# Fitting a minibinder to a phage integrase family protein

The most distinctive residue of this site is a glycine. It sits in a helix among isoleucines and a leucine, where its lack of a side chain leaves a hollow in a hydrophobic surface fringed with charges. The target is a phage integrase family protein from Oxalobacteraceae, and the design is a 63-residue minibinder. All structures and binding outcomes here are computed, not measured.

Target sequence: MNRIPREWLKLTYHRPRIILNGLRRIQCGGQLNGLPYTIAALRTRELKPFLEGRQAALFCHGIGTRIGREVSFALFESADYDIVARYEDGGVMRMVPVQLKELPPSAVNSNVDLQQILDKLGKKLPDSKDLVVAIHLNRDIQGLHTEGLRIPTGFGQIWLYGGKNHTQQAWSLIGDLLKNSNLVSDFHYPSDMIYSAMWQQDIIGRCLGSISLSFGLNPICQ

Starting binder: KMSLAEIILLLIEEIPPDDEEFEKFFLSFLRFLKKKEDDDDDFDFGLTDEFIEEIKRRIRRRR

Here is the predicted structure of the unmutated complex.
């Protein structure tokens, strides 16, 4: 019931399907071939907004698929969140602040795990009830089990999402982790172009992860 | 070493030429990067208003 901040109304909002299709064309084009990994993977400090744009678009597309309506987003420079997501709900415009996080590929940083990311969130932002947190699982993860995670409770929602295979065409959205229901839904990358690790050689393909999930098991799973 | 401007010039060759919404997204990210450069003295990317206008011209020519 908080008023929408006036600065959010002035932002430029982007449609996830458009962003993701264009970024896939860039990733599948030849212009990035042979460049240093950090440039080709958009991981330099100055290229990070494109990476964040991709992550934002993936999350908003996944949520939009789940709720059956388009969720657009705008980048926002803030200490507390990275984007504002916007969607219409029953004729009412909703705007929601989102903090983006990533579990990076092991090649980028093998010393961080998902629990460490969650613990750091709990320390840094202990009372952010309106904030949605979206964590991109960009690492090969076999048999992800959410039952053993310690989930910080000071947020409005916490979501995980990740590609299901190395082509990055099939994706899973997992959450809201603060609730006991609707843990998994699937969505597809909105492009016919297929990103292939073998085709992109050594740099881009090796850094994209895939996750697999365990379902229907006891709460204590291996 | 490639400058950010050189990287941007490579990226525009892959921008969908018939997608005005993606063009808008790309230009808005360039302006966002320029704001970061203006606000952080550690950066010198050469993202002047003149450079951004040149990128706009090149994108339009590809349509």
């Amino acid at each position: 019931m908080n008023r929408i901040p006036r600065e959010w109304l002035k932002l430029t909002y982007h449609r996830p399907r458009i962003i993701l299709n264009g970024l896939r064309r860039i990733q599948c084009g030849g212009q990035l071939n042979g460049l240093p990994y950090t440039i080709a993977a958009l991981r330099t400090r100055e290229l990070k907004p494109f990476l964040e744009g991709r992550q934002a678009a993936l999350f908003c597309h996944g949520i939009g698929t789940r709720i059956g309506r388009e969720v657009s987003f705008a980048l926002f420079e803030s200490a507390d969140y990275d984007i504002v997501a916007r969607y219409e709900d029953g004729g009412v415009m909703r705007m929601v602040p989102v903090q983006l996080k990533e579990l990076p590929p092991s090649a980028v940083n093998s010393n961080v795990d998902l629990q460490q990311i969650l613990d750091k969130l709990g320390k840094k932002l202990p009372d952010s009830k309106d904030l949605v947190v979206a964590i991109h699982l960009n690492r090969d993860i076999q048999g992800l089990h959410t039952e053993g995670l310690r989930i910080p409770t000071g947020f409005g929602q916490i979501w995980l999402y990740g590609g299901k295979n190395h082509t990055q065409q099939a994706w899973s959205l997992i959450g809201d982790l603060l609730k006991n229901s609707n843990l998994v839904s699937d969505f597809h990358y909105p492009s016919d172009m297929i990103y292939s690790a073998m085709w992109q050689q050594d740099i881009i393909g090796r850094c994209l992860g895939s996750i697999s999930l365990s379902f229907g098991l006891n709460p204590i799973c291996q | 070493k490639m400058s950010l401007a050189e990287i941007i010039l490579l990226l525009i060759e892959e921008i969908p030429p018939d997608d005005e919404e993606f063009e808008k997204f790309f230009l808005s990210f360039l302006r966002f990067l320029k704001k970061k450069e203006d606000d952080d003295d550690d950066f010198d990317f050469g993202l002047t208003d003149e450079f951004i206008e040149e990128i706009k011209r090149r994108i339009r020519r590809r349509r």

At the outset, the binder's first helix lays I7 and L11 against target L32, I39 and L47. Its second helix places F22 over the glycine, target G22, and runs past target F50, with salt bridges to target R15 and E77 near its ends. Each round edits the best design so far, the parent sequence.

## Round 1: I7L+E21D+L30Q

Relative to the parent sequence, I7L+E21D+L30Q is predicted to bind far worse. In the parent, binder I7 rests on target I39 and L47, binder E21 pairs with target R15, and binder L30 has no steady partner. The variant cannot be placed reliably, so there are no new contacts to read. The shorter aspartate may strain the salt bridge, or glutamine may unsettle the binder's own packing. None of the edits is kept.

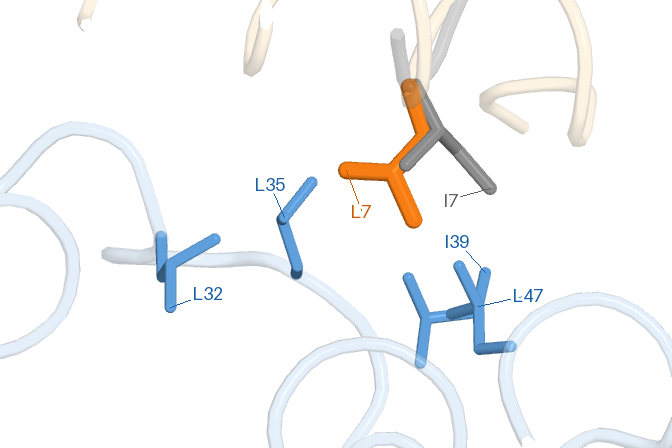
Binder I7L beside target L32, L35, I39 and L47, with the old side chain gray, the new one orange and target residues blue. Only one of the repeated predictions is pictured each time, with dashes for its possible hydrogen bonds; the text goes by what most predictions agree on, which may be fewer bonds.

## Round 2: S28D

Should S28D be adopted, the target is expected to be held more tightly. Binder S28, in the second helix, only grazes target H14. Aspartate hydrogen-bonds to that histidine and also lies against target T12. A carboxylate is a good acceptor for an imidazole NH, which plausibly explains the gain. S28D is carried forward.

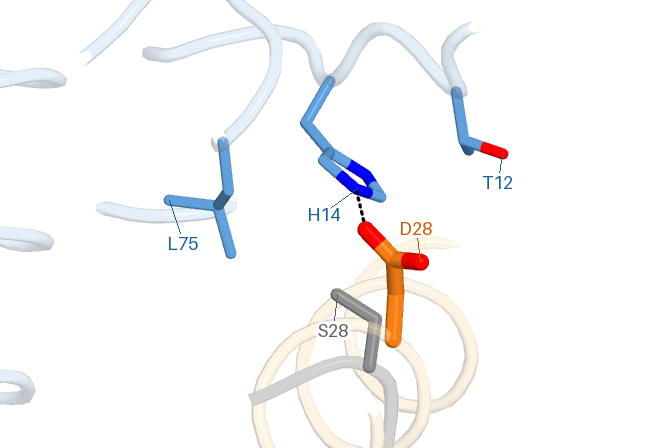
Binder S28D with target T12, H14 and L75.

## Round 3: F22M+K24Q+K36Q

The prediction marks F22M+K24Q+K36Q as strongly affinity-reducing. In the parent, binder F22 covers target I18, I19, G22, L23 and I26, binder K24 touches target T12, and binder K36 pairs with target E77. No trustworthy arrangement emerges for the variant. Losing a well-seated ring and a salt bridge together could account for that, but their shares are unknown. The parent stands.

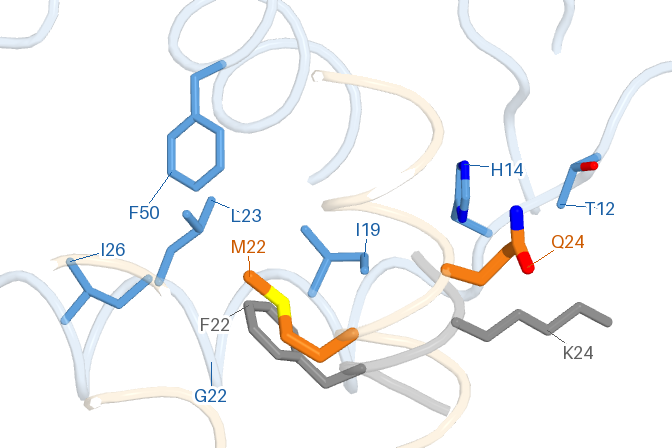
Binder F22M+K24Q with target T12, H14, I19, G22, L23, I26 and F50.

## Round 4: E14G+P16D

For E14G+P16D, the computed verdict is a large gain. Binder E14, at the end of the first helix, lies against target I26, G29 and Q31, whereas glycine only skims that area. In the following loop, binder D16 keeps the proline's contact with target R25 but leaves target G22, and binder I15 newly settles on target I26.

I suspect that a more flexible turn lets the isoleucine reach the hydrophobic patch. An acid near arginine may also help, although no salt bridge appears. Neither edit is tested alone, and both enter the parent sequence.

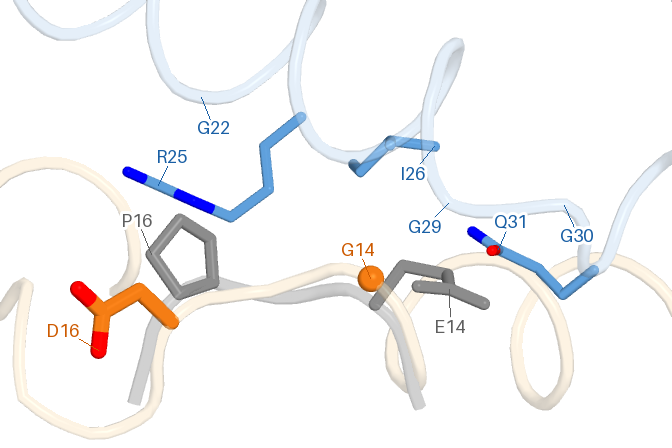
Binder E14G+P16D with target G22, R25, I26, G29, G30 and Q31.

## Round 5: E13D+L33I

Compared with the parent, E13D+L33I is predicted to bind about the same. Binder position 13, in the first helix, goes from brushing target Q31 to making a backbone hydrogen bond with it. In the second helix, binder I33 keeps the leucine's contact with target P49 and adds target F50. The extra contacts bring no evident benefit, and the edits are dropped.

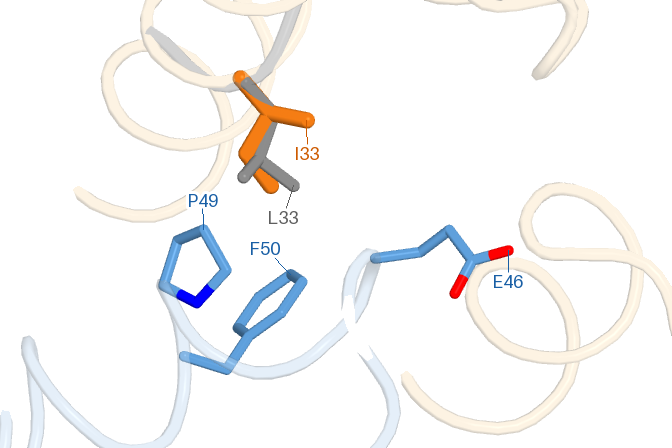
Binder L33I with target E46, P49 and F50.

## Round 6: I7L+K24R

With I7L+K24R, the target is expected to be held about equally tightly. Leucine at binder position 7 meets target I39 and L47 just as isoleucine does, and binder R24 stays as peripheral as the lysine, just reaching target H14. The parent is retained. This tolerance suggests that I7L alone does not explain round 1.

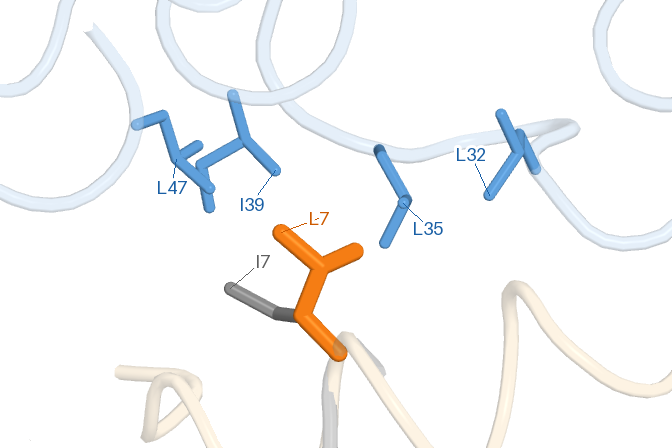
Binder I7L with target L32, L35, I39 and L47.

## Round 7: L11M

L11M is modelled as roughly affinity-neutral. Binder L11, in the first helix, touches target L32 and F50, and methionine keeps both while extending to target I26. The cost of ordering a more flexible chain may offset its added reach. Leucine stays.

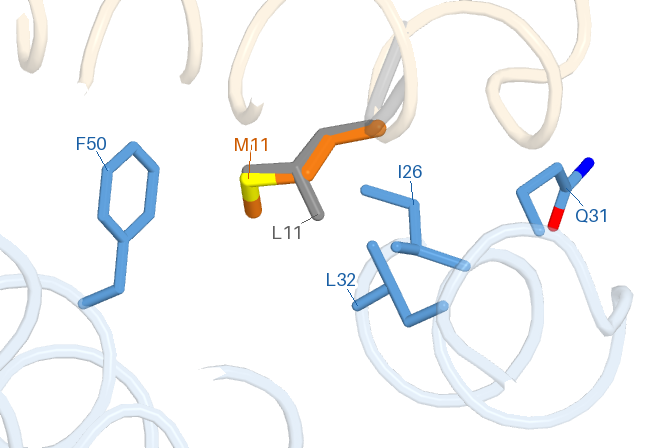
Binder L11M with target I26, Q31, L32 and F50.

## Round 8: D16E+E21R+F22I

The computed verdict on D16E+E21R+F22I is a large loss. Binder R21 replaces the salt bridge to target R15 with two neighbouring positive charges. Binder I22 reaches only target I19 and G22, and binder I15 slips off target I26. New salt bridges from binder E16 and D19 to target R25 apparently cannot compensate. Repulsion and poorer packing are both likely causes, and the set is discarded.

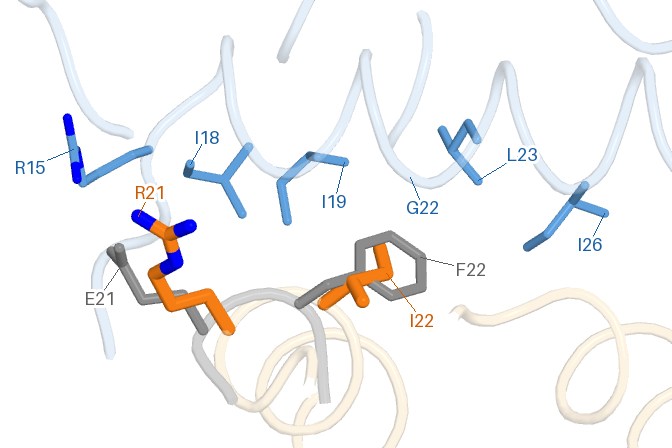
Binder E21R+F22I with target R15, I18, I19, G22, L23 and I26.

## Round 9: D16E+E21P+F29W

Against the parent, D16E+E21P+F29W is predicted to bind worse. Binder E16 again pairs with target R25, but P21 gives up the bridge to target R15, and binder I15 again leaves target I26. Midway along the second helix, tryptophan keeps target P49 and F50 while trading target L75 for L47. The missing bridge is a reasonable suspect, though the bulkier ring may contribute. Nothing is kept.

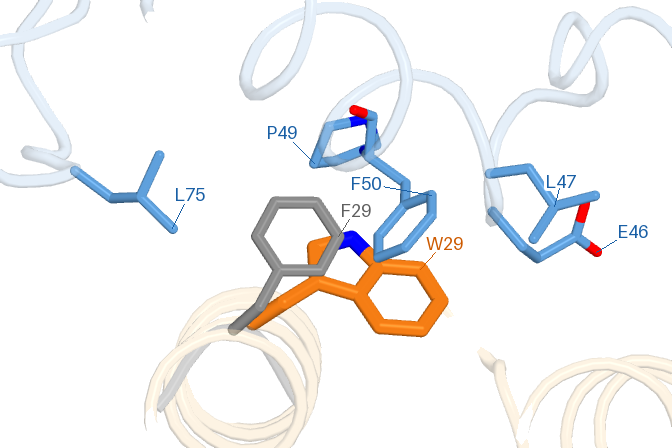
Binder F29W with target E46, L47, P49, F50 and L75.

## Round 10: F25I+K36P+F43Y

Should F25I+K36P+F43Y be adopted, the modelled grip stays about the same. Binder I25 holds the ring's contacts with target H14 and I19 and adds I18, while binder loop position 43 shifts from target R45 to E46. Proline at binder position 36 loses steady contact, including the bridge to target E77. That bridge may be dispensable, or balanced by new packing from binder L11 and F26. The parent is unchanged.

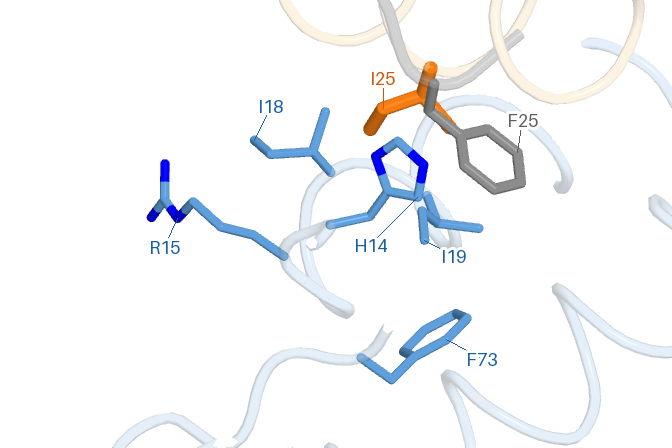
Binder F25I with target H14, R15, I18, I19 and F73.

## Round 11: L11M+F22M

The prediction classes L11M+F22M as affinity-reducing. Binder M22 keeps target I19, G22 and L23 but misses I18 and I26. Binder M11 loses target L32, and binder E21 loses its bridge to target R15. Since L11M alone is neutral, F22M is the likely cause: a thin chain seems unable to cover the glycine hollow as a flat ring does. Both edits are dropped.

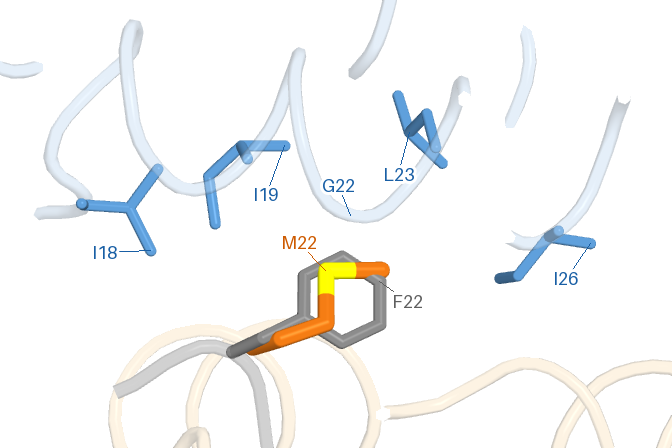
Binder F22M with target I18, I19, G22, L23 and I26.

## Round 12: L10N

For L10N, the computed verdict is a loss. Binder L10, in the first helix, leans on target L35, whereas asparagine merely brushes target Q31. Binder L4 and I15 also lose target L47 and I26, respectively. A short polar residue with low helix propensity may loosen the seating of the whole helix, and leucine is retained.

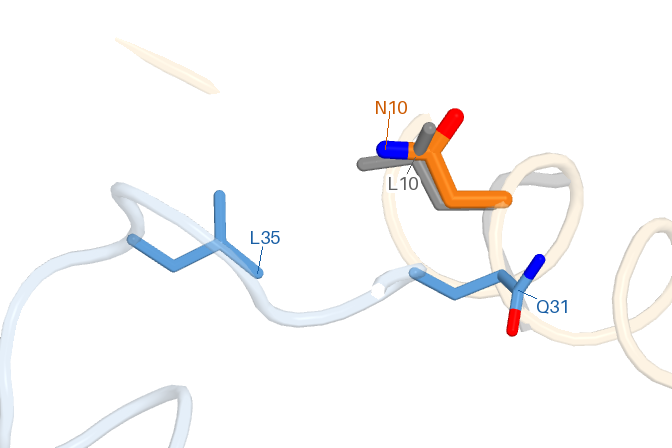
Binder L10N with target Q31 and L35.

## Round 13: F22M+F32Y

Relative to the parent, F22M+F32Y is predicted to bind worse. Binder M22 again misses target I18 and I26, and the bridge to target R15 again disappears. Late in the second helix, binder Y32 hydrogen-bonds to target E77 and touches P49, but abandons target L75 and F76. The resemblance to round 11 points to methionine, leaving tyrosine's effect unresolved. Neither is kept.

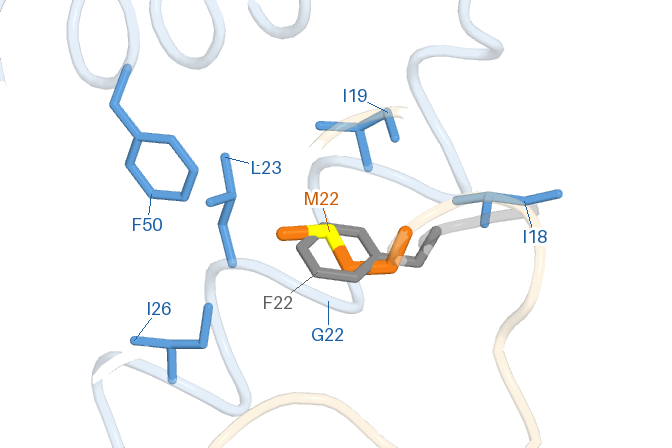
Binder F22M with target I18, I19, G22, L23, I26 and F50.

## Round 14: D19Q+F22I+F29M

With D19Q+F22I+F29M, the target is expected to be held more weakly. Binder Q19, in the loop, makes fuller contact with target I18, and binder M29 preserves the ring's contacts with target P49, F50 and L75. Binder I22, however, loses target I18, L23 and I26, which looks the likeliest explanation. The parent stands.

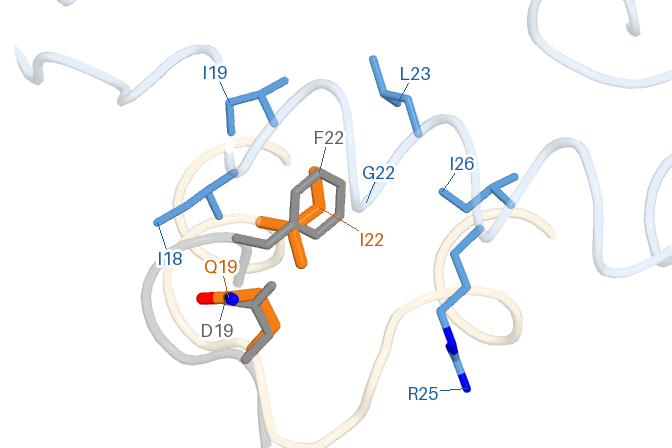
Binder D19Q+F22I with target I18, I19, G22, L23, R25 and I26.

## Round 15: L11M+K24R+F29A

L11M+K24R+F29A is modelled as affinity-enhancing. Binder A29 gives up target P49 and L75 and keeps only F50, but binder F25 now reaches target F50 and G53, and binder L30 joins it on F50. Binder M11 trades target L32 for I26, and binder R24 rests on target T12.

Removing the ring may let neighbouring side chains close around target F50. The neutral results of rounds 6 and 7 fit that reading, but F29A is not isolated, so the credit belongs to the combination. All three edits are carried forward.

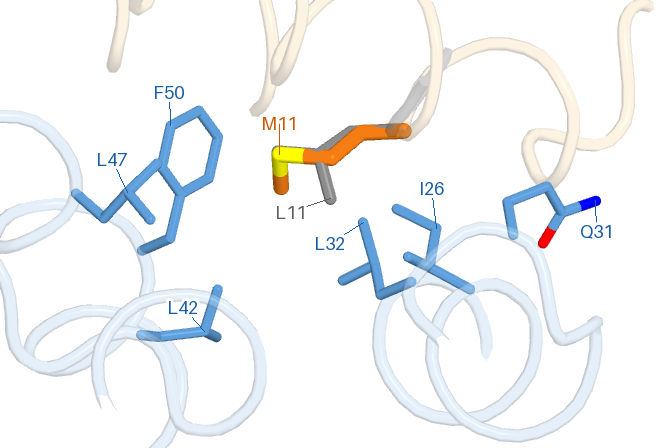
Binder L11M with target I26, Q31, L32, L42, L47 and F50.

## Round 16: L10R+L33I+K36R

The computed verdict on L10R+L33I+K36R is roughly neutral. Binder L10 has only glancing contacts in this parent, while arginine lies along target L35 and hydrogen-bonds to the backbone of target Q31. Binder I33 adds target F50. Binder R36 keeps the bridge to target E77, adds one to E52 and avoids the like charge of target K48. Solvent exposure may blunt the polar gains, but the contacts alone do not explain the tie. The parent is retained.

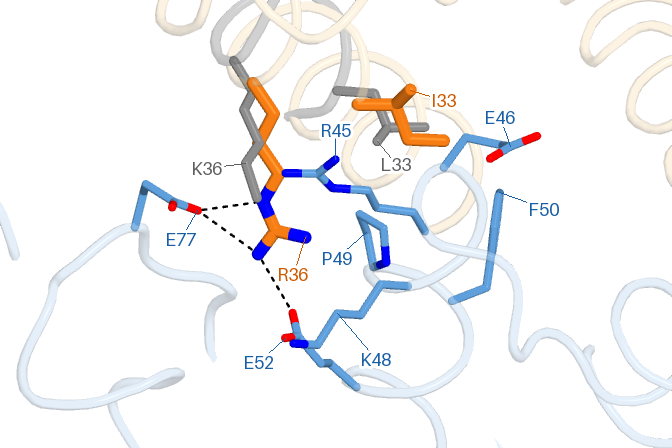
Binder L33I+K36R with target R45, E46, K48, P49, F50, E52 and E77.

## The resulting design

The best design carries L11M+E14G+P16D+K24R+S28D+F29A, from rounds 2, 4 and 15. It is predicted to bind far better than the start, with a confidently modelled interface.

Final binder: KMSLAEIILLMIEGIDPDDEEFERFFLDALRFLKKKEDDDDDFDFGLTDEFIEEIKRRIRRRR

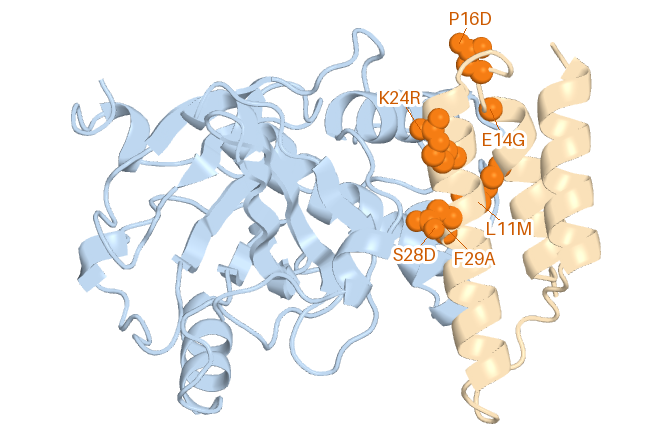
The whole final complex, with the target pale blue, the binder pale orange and side chains that differ from the start as orange spheres.

## What this target wants

The predictions favor phenylalanine at binder position 22, spanning target G22 and its hydrophobic neighbours. Along the same helix they favor glutamate at 21 for target R15 and aspartate at 28 for target H14. Target F50 is best served by a cluster of hydrophobic binder residues at 11, 25, 26 and 30, with a small alanine at 29 in the best combination. At the binder's turn, G14 with D16 is favored, apparently by letting I15 reach target I26.

Conservative hydrophobic swaps appear tolerated at binder positions 7, 11 and 33, and position 36 seems permissive. The predictions argue against asparagine at binder position 10, against methionine or isoleucine at 22, and against replacing E21, especially with a positive charge, although the evidence at 21 and 22 comes from combined edits.